The target is the ribonuclease P protein component from Nitrosomonadales.

Target sequence: MTGYGFPGRYKLKKTDEFSSVFSFRRRIFGNRLAMYYKPNSLGHPRLGIVVSKKTVRRAVARNYMRRVLREWFRLNREKLGGLDVVVRAQKAFVRAEFHQVQEELLQFLNRLQQEFARAQEKQALEKTDGARADLAD

Starting minibinder sequence: NEEEDEKLSEEEIEAMAKELFKLFMEYFQKKYGKKHGKNFNEEFGFKIFDDDDLSDFLDLLDKAENKKDFKKVYDYIEKLFKELQ

Computed backbone of the complex, before any changes:
């Protein structure tokens, strides 16, 4: 049962990874959603989702919202390039609002594609920095 | 009468946000770390990111544009530490 969404390589797992994206301060605010993003050097995107209990009290509603966002990511993953992306819910949405949420996500996607192009060019220029990354993944 | 007494560059704002996130993550490590030991960074994933303290922190941080705002964020985190005691 892979109903939990997406493969682990495509998700932000560590608190450091989330904080890195949030503190980068690149953000797009929509009506229902906010999106934070940061270039990575992985060659593929990663997704994090934030839906606080204060914003959406019922777990069933939070799970619905996460499912909508994970499915959007799955379907658009190849367009997201090397970006770490966090989607944060600013307010609850229900199935009647699905179309409007998809319109917000489409607008976010268009903006992220511009930033991906810039991130790739910048990363290529900085490749000589030689990160001392422990290659134990 | 506004926040013009100290103008912050975008680089200064990012640096202050990073510093405050490190401090907030120390709070989270204390809040959740006892339960999950040394693998806190990897074991809390998206569960932690439903946390209301994180949500409140993000609301404050996203609005911060001057030193006064960042001081409010800092004071909020210190309050959270006190509540753990």
């Amino acid at each position: 049962m892979t109903g939990y969404g997406f493969p682990g390589r495509y998700k932000l797992k560590k608190t450091d990874e989330f904080s890195s994206v949030f503190s980068f301060r690149r953000r797009i605010f929509g009506n229902r959603l906010a999106m934070y993003y940061k270039p990575n050097s992985l060659g593929h995107p990663r997704l994090g989702i934030v839906v606080s209990k204060k914003t959406v009290r019922r777990a069933v509603a939070r799970n619905y919202m996460r499912r909508v966002l994970r499915e959007w990511f799955r379907l658009n993953r190849e367009k997201l390039g090397g970006l770490d992306v966090v989607v944060r819910a600013q307010k609850a949405f229900v199935r009647a609002e699905f179309h409007q949420v998809q319109e917000e996500l489409l607008q976010f996607l268009n903006r992220l594609q511009q930033e991906f192009a810039r991130a790739q060019e910048k990363q290529a220029l900085e490749k000589t920095d030689g990160a001392r990354a422990d290659l134990a993944d | 009468n506004e926040e013009e007494d100290e103008k912050l560059s975008e680089e200064e704002i990012e640096a202050m946000a990073k510093e405050l996130f490190k401090l907030f993550m120390e709070y989270f490590q204390k809040k959740y770390g006892k339960k999950h030991g040394k693998n806190f960074n990897e074991e809390f994933g998206f569960k932690i990111f439903d946390d209301d303290d994180l949500s409140d922190f993000l609301d404050l941080l996203d609005k911060a544009e001057n030193k006064k705002d960042f001081k409010k964020v800092y004071d909020y985190i210190e309050k959270l530490f006190k509540e753990l005691q």

All structures and binding changes here are computed predictions, with no measurement to confirm them.

## Mutant 1

Problem: What happens on changing the binder's phenylalanine 49 to serine, leucine 58 to glutamine and aspartate 62 to asparagine?

Solution: The mutant is predicted to bind much more weakly than the starting design, which remains the incumbent. Originally, Phe49 rests on target Phe18 and Val50, Leu58 on target Phe22 and Arg88, and Asp62 forms salt bridges with target Arg27 and Arg88. The mutant has no reliable placement, perhaps because hydrophobic surface and negative charge disappear together.

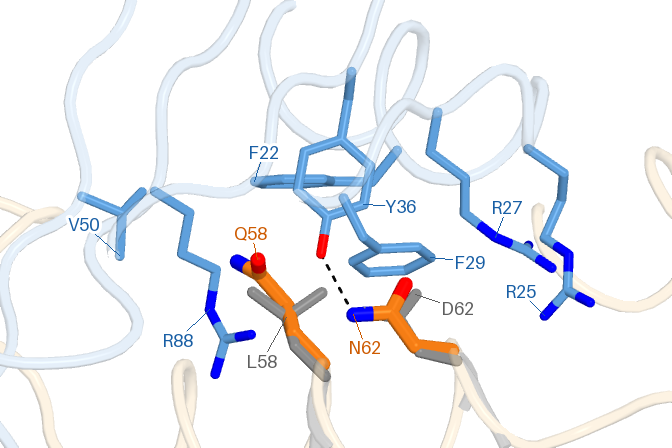
Aspartate 62 to asparagine and leucine 58 to glutamine near target Phe22, Arg27 and Arg88, with old side chains gray, new ones orange and target residues blue. Each close-up shows one of several predicted models, with close polar atoms joined by dashes; some don't hold up in repeat predictions, and the text doesn't count them.

## Mutant 2

Problem: How does the binder respond to glutamate 14 to lysine, glutamate 42 to lysine and phenylalanine 49 to tyrosine?

Solution: Predicted binding is about the same, and the incumbent stays. Lys14 still lies against target Phe24, and position 42 only grazes target Lys13, so neither charge reversal breaks a salt bridge with the target. Tyr49 keeps target Phe18, exchanging contact with target Val50 for a backbone hydrogen bond to neighbouring Val51.

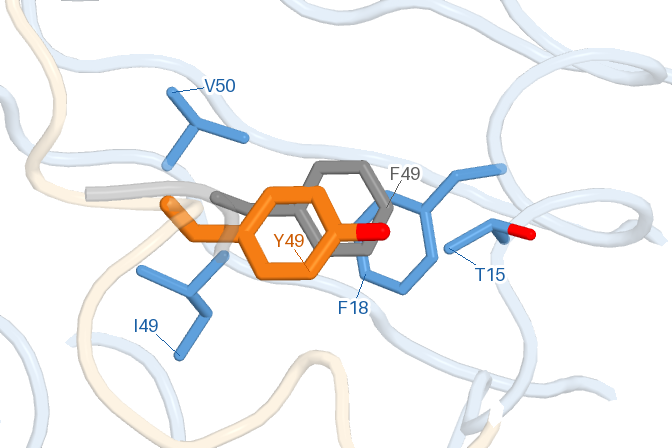
Phenylalanine 49 to tyrosine beside target Phe18 and Val50.

## Mutant 3

Problem: What follows from alanine 17 to serine in the binder's first helix, with glycine 45 to tyrosine and phenylalanine 49 to aspartate in its second?

Solution: This mutant is predicted to bind more tightly and becomes the incumbent. Ser17 keeps target Ser23 and adds Arg25. Tyr45 replaces glycine's backbone bond to target Lys13 with packing along that residue, Lys14 and Thr15. Asp49 bonds to target Val51's backbone and takes over binder Asp50's salt bridge to target Arg66. Binder Ile48 now covers target Phe18, possibly compensating for the lost ring.

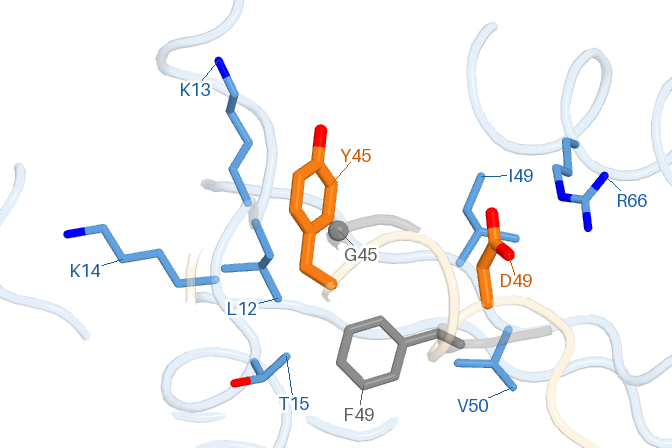
Phenylalanine 49 to aspartate and glycine 45 to tyrosine near target Lys13, Thr15 and Arg66.

## Mutant 4

Problem: What do phenylalanine 40 to tryptophan, tyrosine 45 to phenylalanine and aspartate 56 to leucine do?

Solution: They are predicted to make the binder hold more weakly, so none is kept. Trp40 retains contact with target Thr15, while Phe45 shifts toward target Phe18 and Val50. Leu56, in the third helix, loses aspartate's salt bridge to target Lys54 and finds no lasting replacement, a plausible cost.

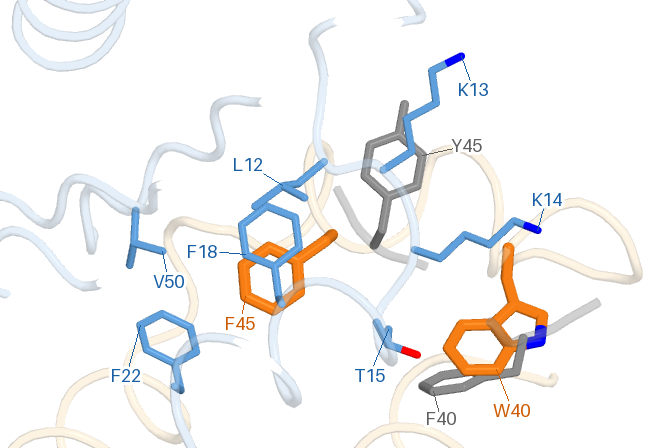
Tyrosine 45 to phenylalanine and phenylalanine 40 to tryptophan near target Thr15, Phe18 and Val50.

## Mutant 5

Problem: How does the design fare with aspartate 49 to histidine, leucine 58 to valine and aspartate 62 to tyrosine?

Solution: It is predicted to bind far more weakly, and the incumbent stands. No dependable bound arrangement emerges. The swaps remove acids that paired with target Arg66 and Arg88 and shorten the side chain against target Phe22, any of which could contribute.

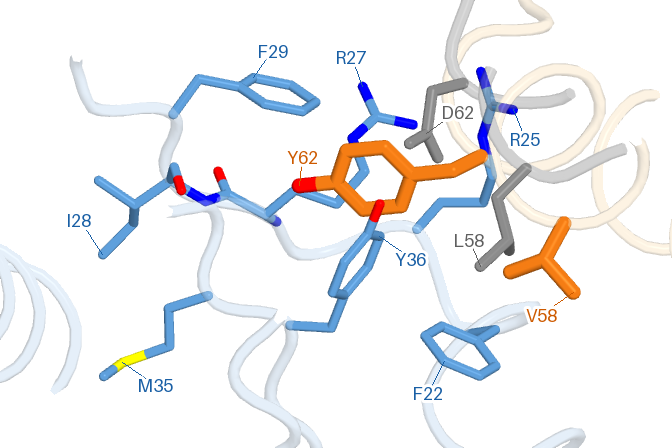
Aspartate 62 to tyrosine and leucine 58 to valine, laid onto the earlier design's pose near target Phe22, Arg27 and Tyr36.

## Mutant 6

Problem: What comes of methionine 25 to isoleucine, isoleucine 48 to glutamate and serine 55 to alanine?

Solution: The mutant is predicted to bind more weakly and is dropped. Ile25 settles on target Thr15, which methionine only brushed. Glu48 abandons target Thr15 and Phe18 and scarcely reaches target Arg66. Ala55 keeps the backbone bond to target Arg88 but lacks the hydroxyl for serine's side-chain bond, which may matter.

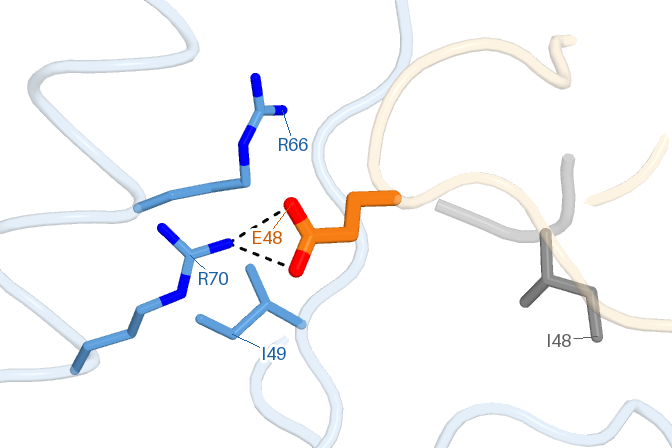
Isoleucine 48 to glutamate near target Ile49, Arg66 and Arg70, with the old binder laid onto the new pose.

## Mutant 7

Problem: What is the effect of phenylalanine 40 to alanine with leucine 58 to phenylalanine?

Solution: The pair is predicted to bind much more weakly and is discarded. Ala40 loses target Thr15, while Phe58 keeps target Phe22 and Arg88 and adds Val50. These contacts hardly explain so large a drop, though a cavity at 40 or crowding at 58 might.

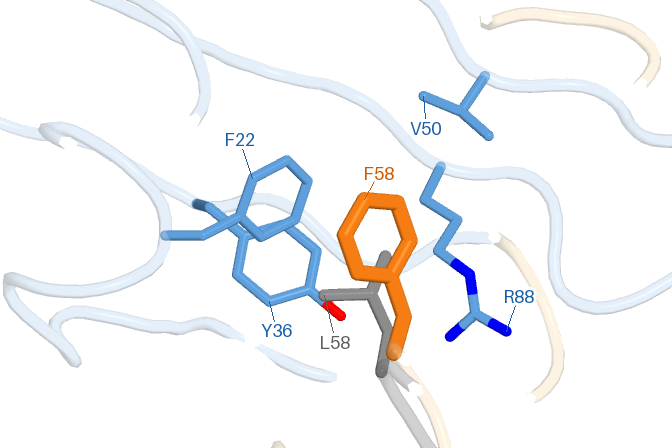
Leucine 58 to phenylalanine among target Phe22, Tyr36, Val50 and Arg88.

## Mutant 8

Problem: Where do glutamate 14 to glutamine and asparagine 41 to aspartate lead?

Solution: Predicted binding hardly moves, leaving the incumbent in place. Gln14 adds a hydrogen bond to target Phe24's backbone. Asp41, whose carboxylate cannot donate hydrogen bonds, keeps a bond to target Thr15 but loses asparagine's links to target Lys14 and Asp16. Gain and loss may cancel.

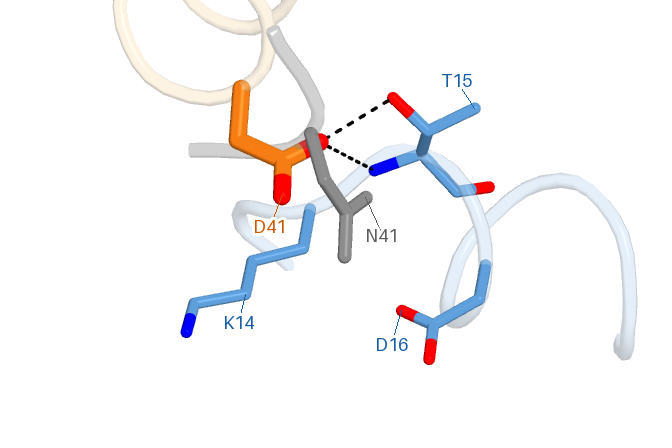
Asparagine 41 to aspartate beside target Lys14, Thr15 and Asp16.

## Mutant 9

Problem: What results from isoleucine 13 to tyrosine, isoleucine 48 to tyrosine and serine 55 to glutamate?

Solution: The mutant is predicted to bind about as tightly as the incumbent, which stays. Tyr13 adds a hydrogen bond to its packing on target Arg25, and Glu55 turns serine's hydrogen bond with target Arg88 into a salt bridge. Tyr48 loses hold of target Thr15 and Phe18, perhaps offsetting these gains.

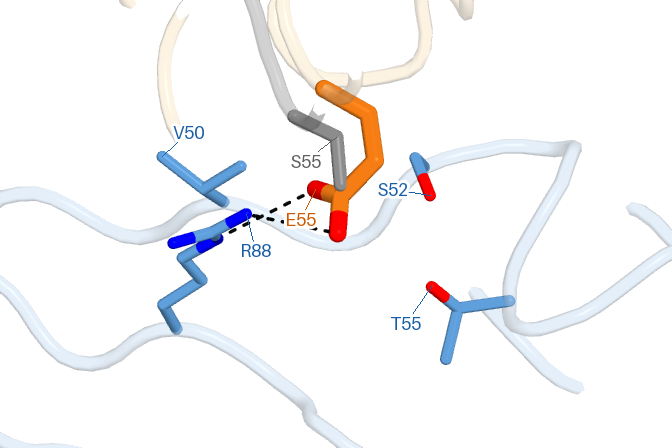
Serine 55 to glutamate near target Ser52 and Arg88.

## Mutant 10

Problem: What happens with isoleucine 13 to glutamine, glutamate 14 to glutamine and aspartate 50 to asparagine?

Solution: The design is predicted to bind more tightly, and all three swaps carry forward. The glutamines keep their predecessors' packing and add hydrogen bonds, Gln13 to target Arg25 and Gln14 to target Phe24's backbone. Asn50 holds target Lys53 as aspartate did. Binder Glu10 and Ser17 also gain bonds to target Arg26 and Arg25 respectively. This first-helix network may help, but similar bonds appeared in mutants 8 and 9 without a net benefit.

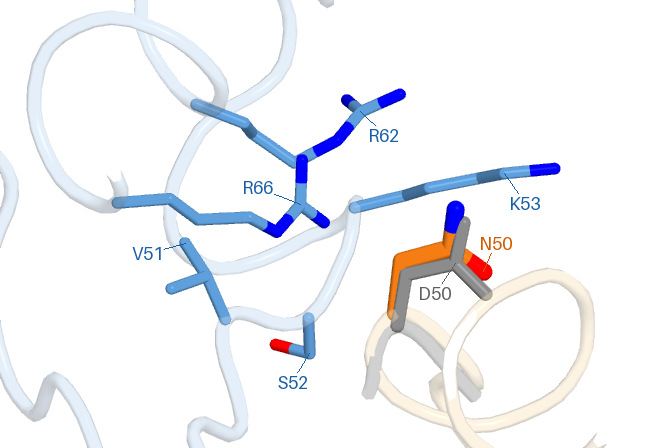
Aspartate 50 to asparagine near target Lys53, Arg62 and Arg66.

## Mutant 11

Problem: How do asparagine 41 to aspartate, asparagine 50 to aspartate and serine 55 to aspartate affect binding?

Solution: The prediction is essentially unchanged, so the incumbent remains. Asp41 keeps its side-chain bond to target Thr15 but loses the backbone one, and Asp50 holds target Lys53 as before. Asp55 gains a salt bridge to target Arg88 and a hydrogen bond to target Ser52. Extra acid is evidently not enough, even on this basic surface.

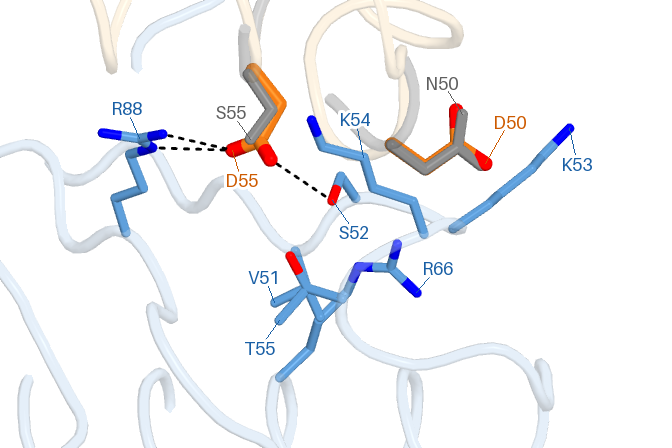
Asparagine 50 to aspartate and serine 55 to aspartate near target Ser52, Lys53 and Arg88.

## Mutant 12

Problem: What follows from phenylalanine 21 to isoleucine, methionine 25 to tyrosine and aspartate 49 to arginine?

Solution: This combination is predicted to bind more weakly and is set aside. Ile21 and Tyr25 keep their old contacts, adding target Ser23 and Ser19 respectively. Arg49 replaces the salt bridge to target Arg66 with a positive charge close to both it and Arg70, making repulsion a likely contributor.

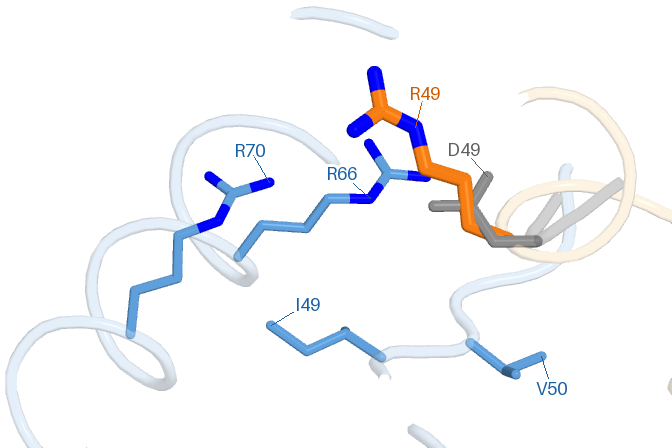
Aspartate 49 to arginine beside target Arg66 and Arg70.

## Mutant 13

Problem: What do phenylalanine 21 to leucine and tyrosine 45 to phenylalanine bring?

Solution: Together they are predicted to bind more tightly, giving a new incumbent. Leu21 keeps target Ser19 and Phe22 and adds Ser23. Phe45 stays on target Phe18 and restores the backbone bond to target Lys13. Both may fit more snugly, though the same swap at 45 did not rescue mutant 4.

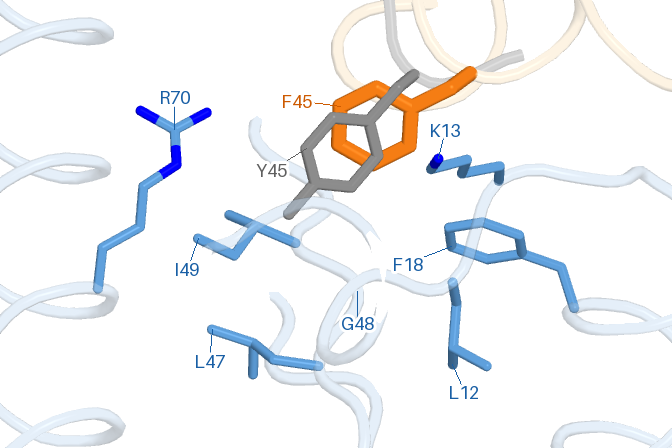
Tyrosine 45 to phenylalanine near target Leu12, Lys13 and Phe18.

## Mutant 14

Problem: How does the binder take glutamine 13 to proline with aspartate 62 to lysine?

Solution: It is predicted to bind far more weakly, and neither swap is kept. Pro13 touches target Arg25 without glutamine's hydrogen bond and may distort the first helix. Lys62 bonds to target Gln90 but forfeits the salt bridges to target Arg27 and Arg88 and the hydrogen bond to target Tyr36. Its positive charge sits near that same Arg88, probably adding repulsion.

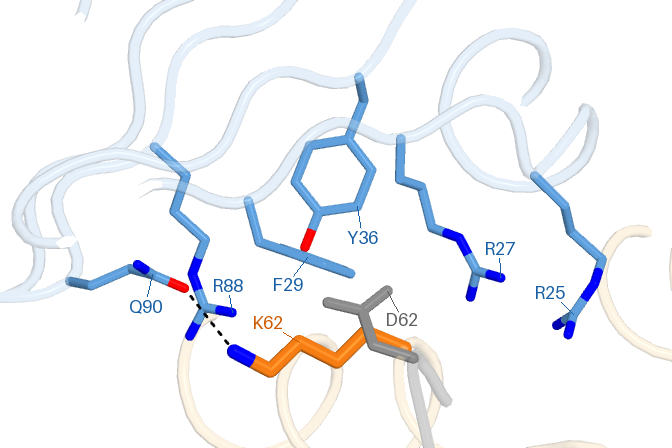
Aspartate 62 to lysine among target Arg27, Tyr36, Arg88 and Gln90.

## Mutant 15

Problem: What comes of leucine 21 to serine, phenylalanine 45 to methionine and leucine 61 to isoleucine?

Solution: The mutant is predicted to bind more weakly, so the incumbent holds. Ser21 loses target Phe22 and Ser23, and Met45 leaves target Phe18 for Leu12 and Lys13. Ile61 preserves the backbone bond to target Arg25. Uncovering the target's aromatic rings probably costs hydrophobic packing.

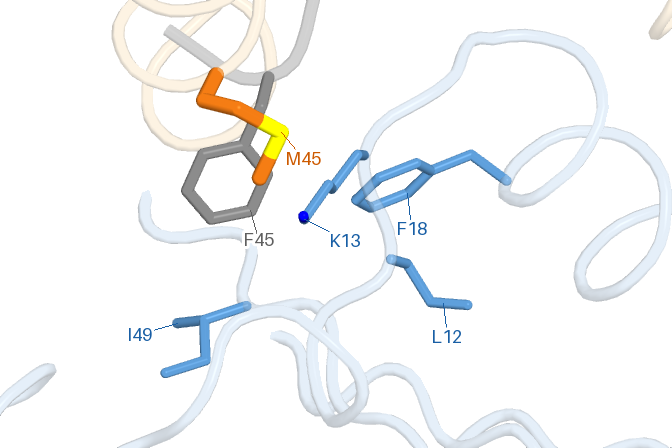
Phenylalanine 45 to methionine near target Leu12, Lys13 and Phe18.

## Mutant 16

Problem: What is the effect of glutamate 10 to aspartate and asparagine 41 to aspartate?

Solution: Predicted binding stays level, and the incumbent is retained. The shorter Asp10 loses the salt bridge to target Arg26, apparently a dispensable one. Asn41 has no stable target contact by now, and Asp41 only skims target Lys13 and Lys14.

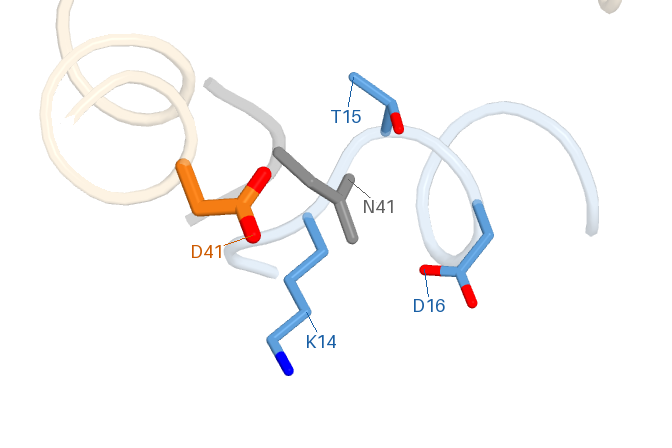
Asparagine 41 to aspartate near target Lys14, Thr15 and Asp16.

## What the target wants

The best design is mutant 13, which also carries the swaps of mutants 3 and 10. It is predicted to bind much more tightly than the start, with a confidently modelled interface.

Final sequence: NEEEDEKLSEEEQQAMSKELLKLFMEYFQKKYGKKHGKNFNEEFFFKIDNDDDLSDFLDLLDKAENKKDFKKVYDYIEKLFKELQ

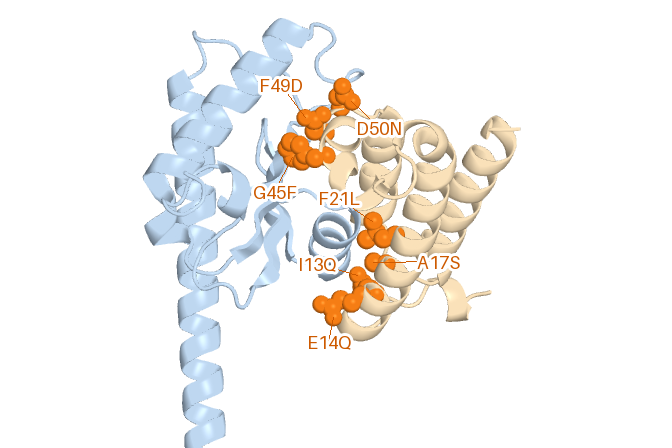
The final complex, with the target pale blue, the binder pale orange and side chains that differ from the start as orange spheres.

No swap was tested alone, so these preferences are inferred from combinations. The predictions favor hydrophobic cover for the target's exposed rings: binder Leu21 and Leu58 on target Phe22, and binder Phe45 on target Phe18. They also favor binder Asp62 between target Arg27 and Arg88, and binder Asp49 facing target Arg66. Along the first helix, neutral polar Gln13, Gln14 and Ser17 suit target Phe24 and Arg25.

Binder positions 10 and 41 appear tolerant, and 55 accepts serine or an acid. The predictions argue against positive charge at 49 or 62 and against losing the hydrophobic side chains at 21 and 40. Above all, they favor keeping Leu58 and Asp62, since every mutant that replaces either is predicted to bind far more weakly.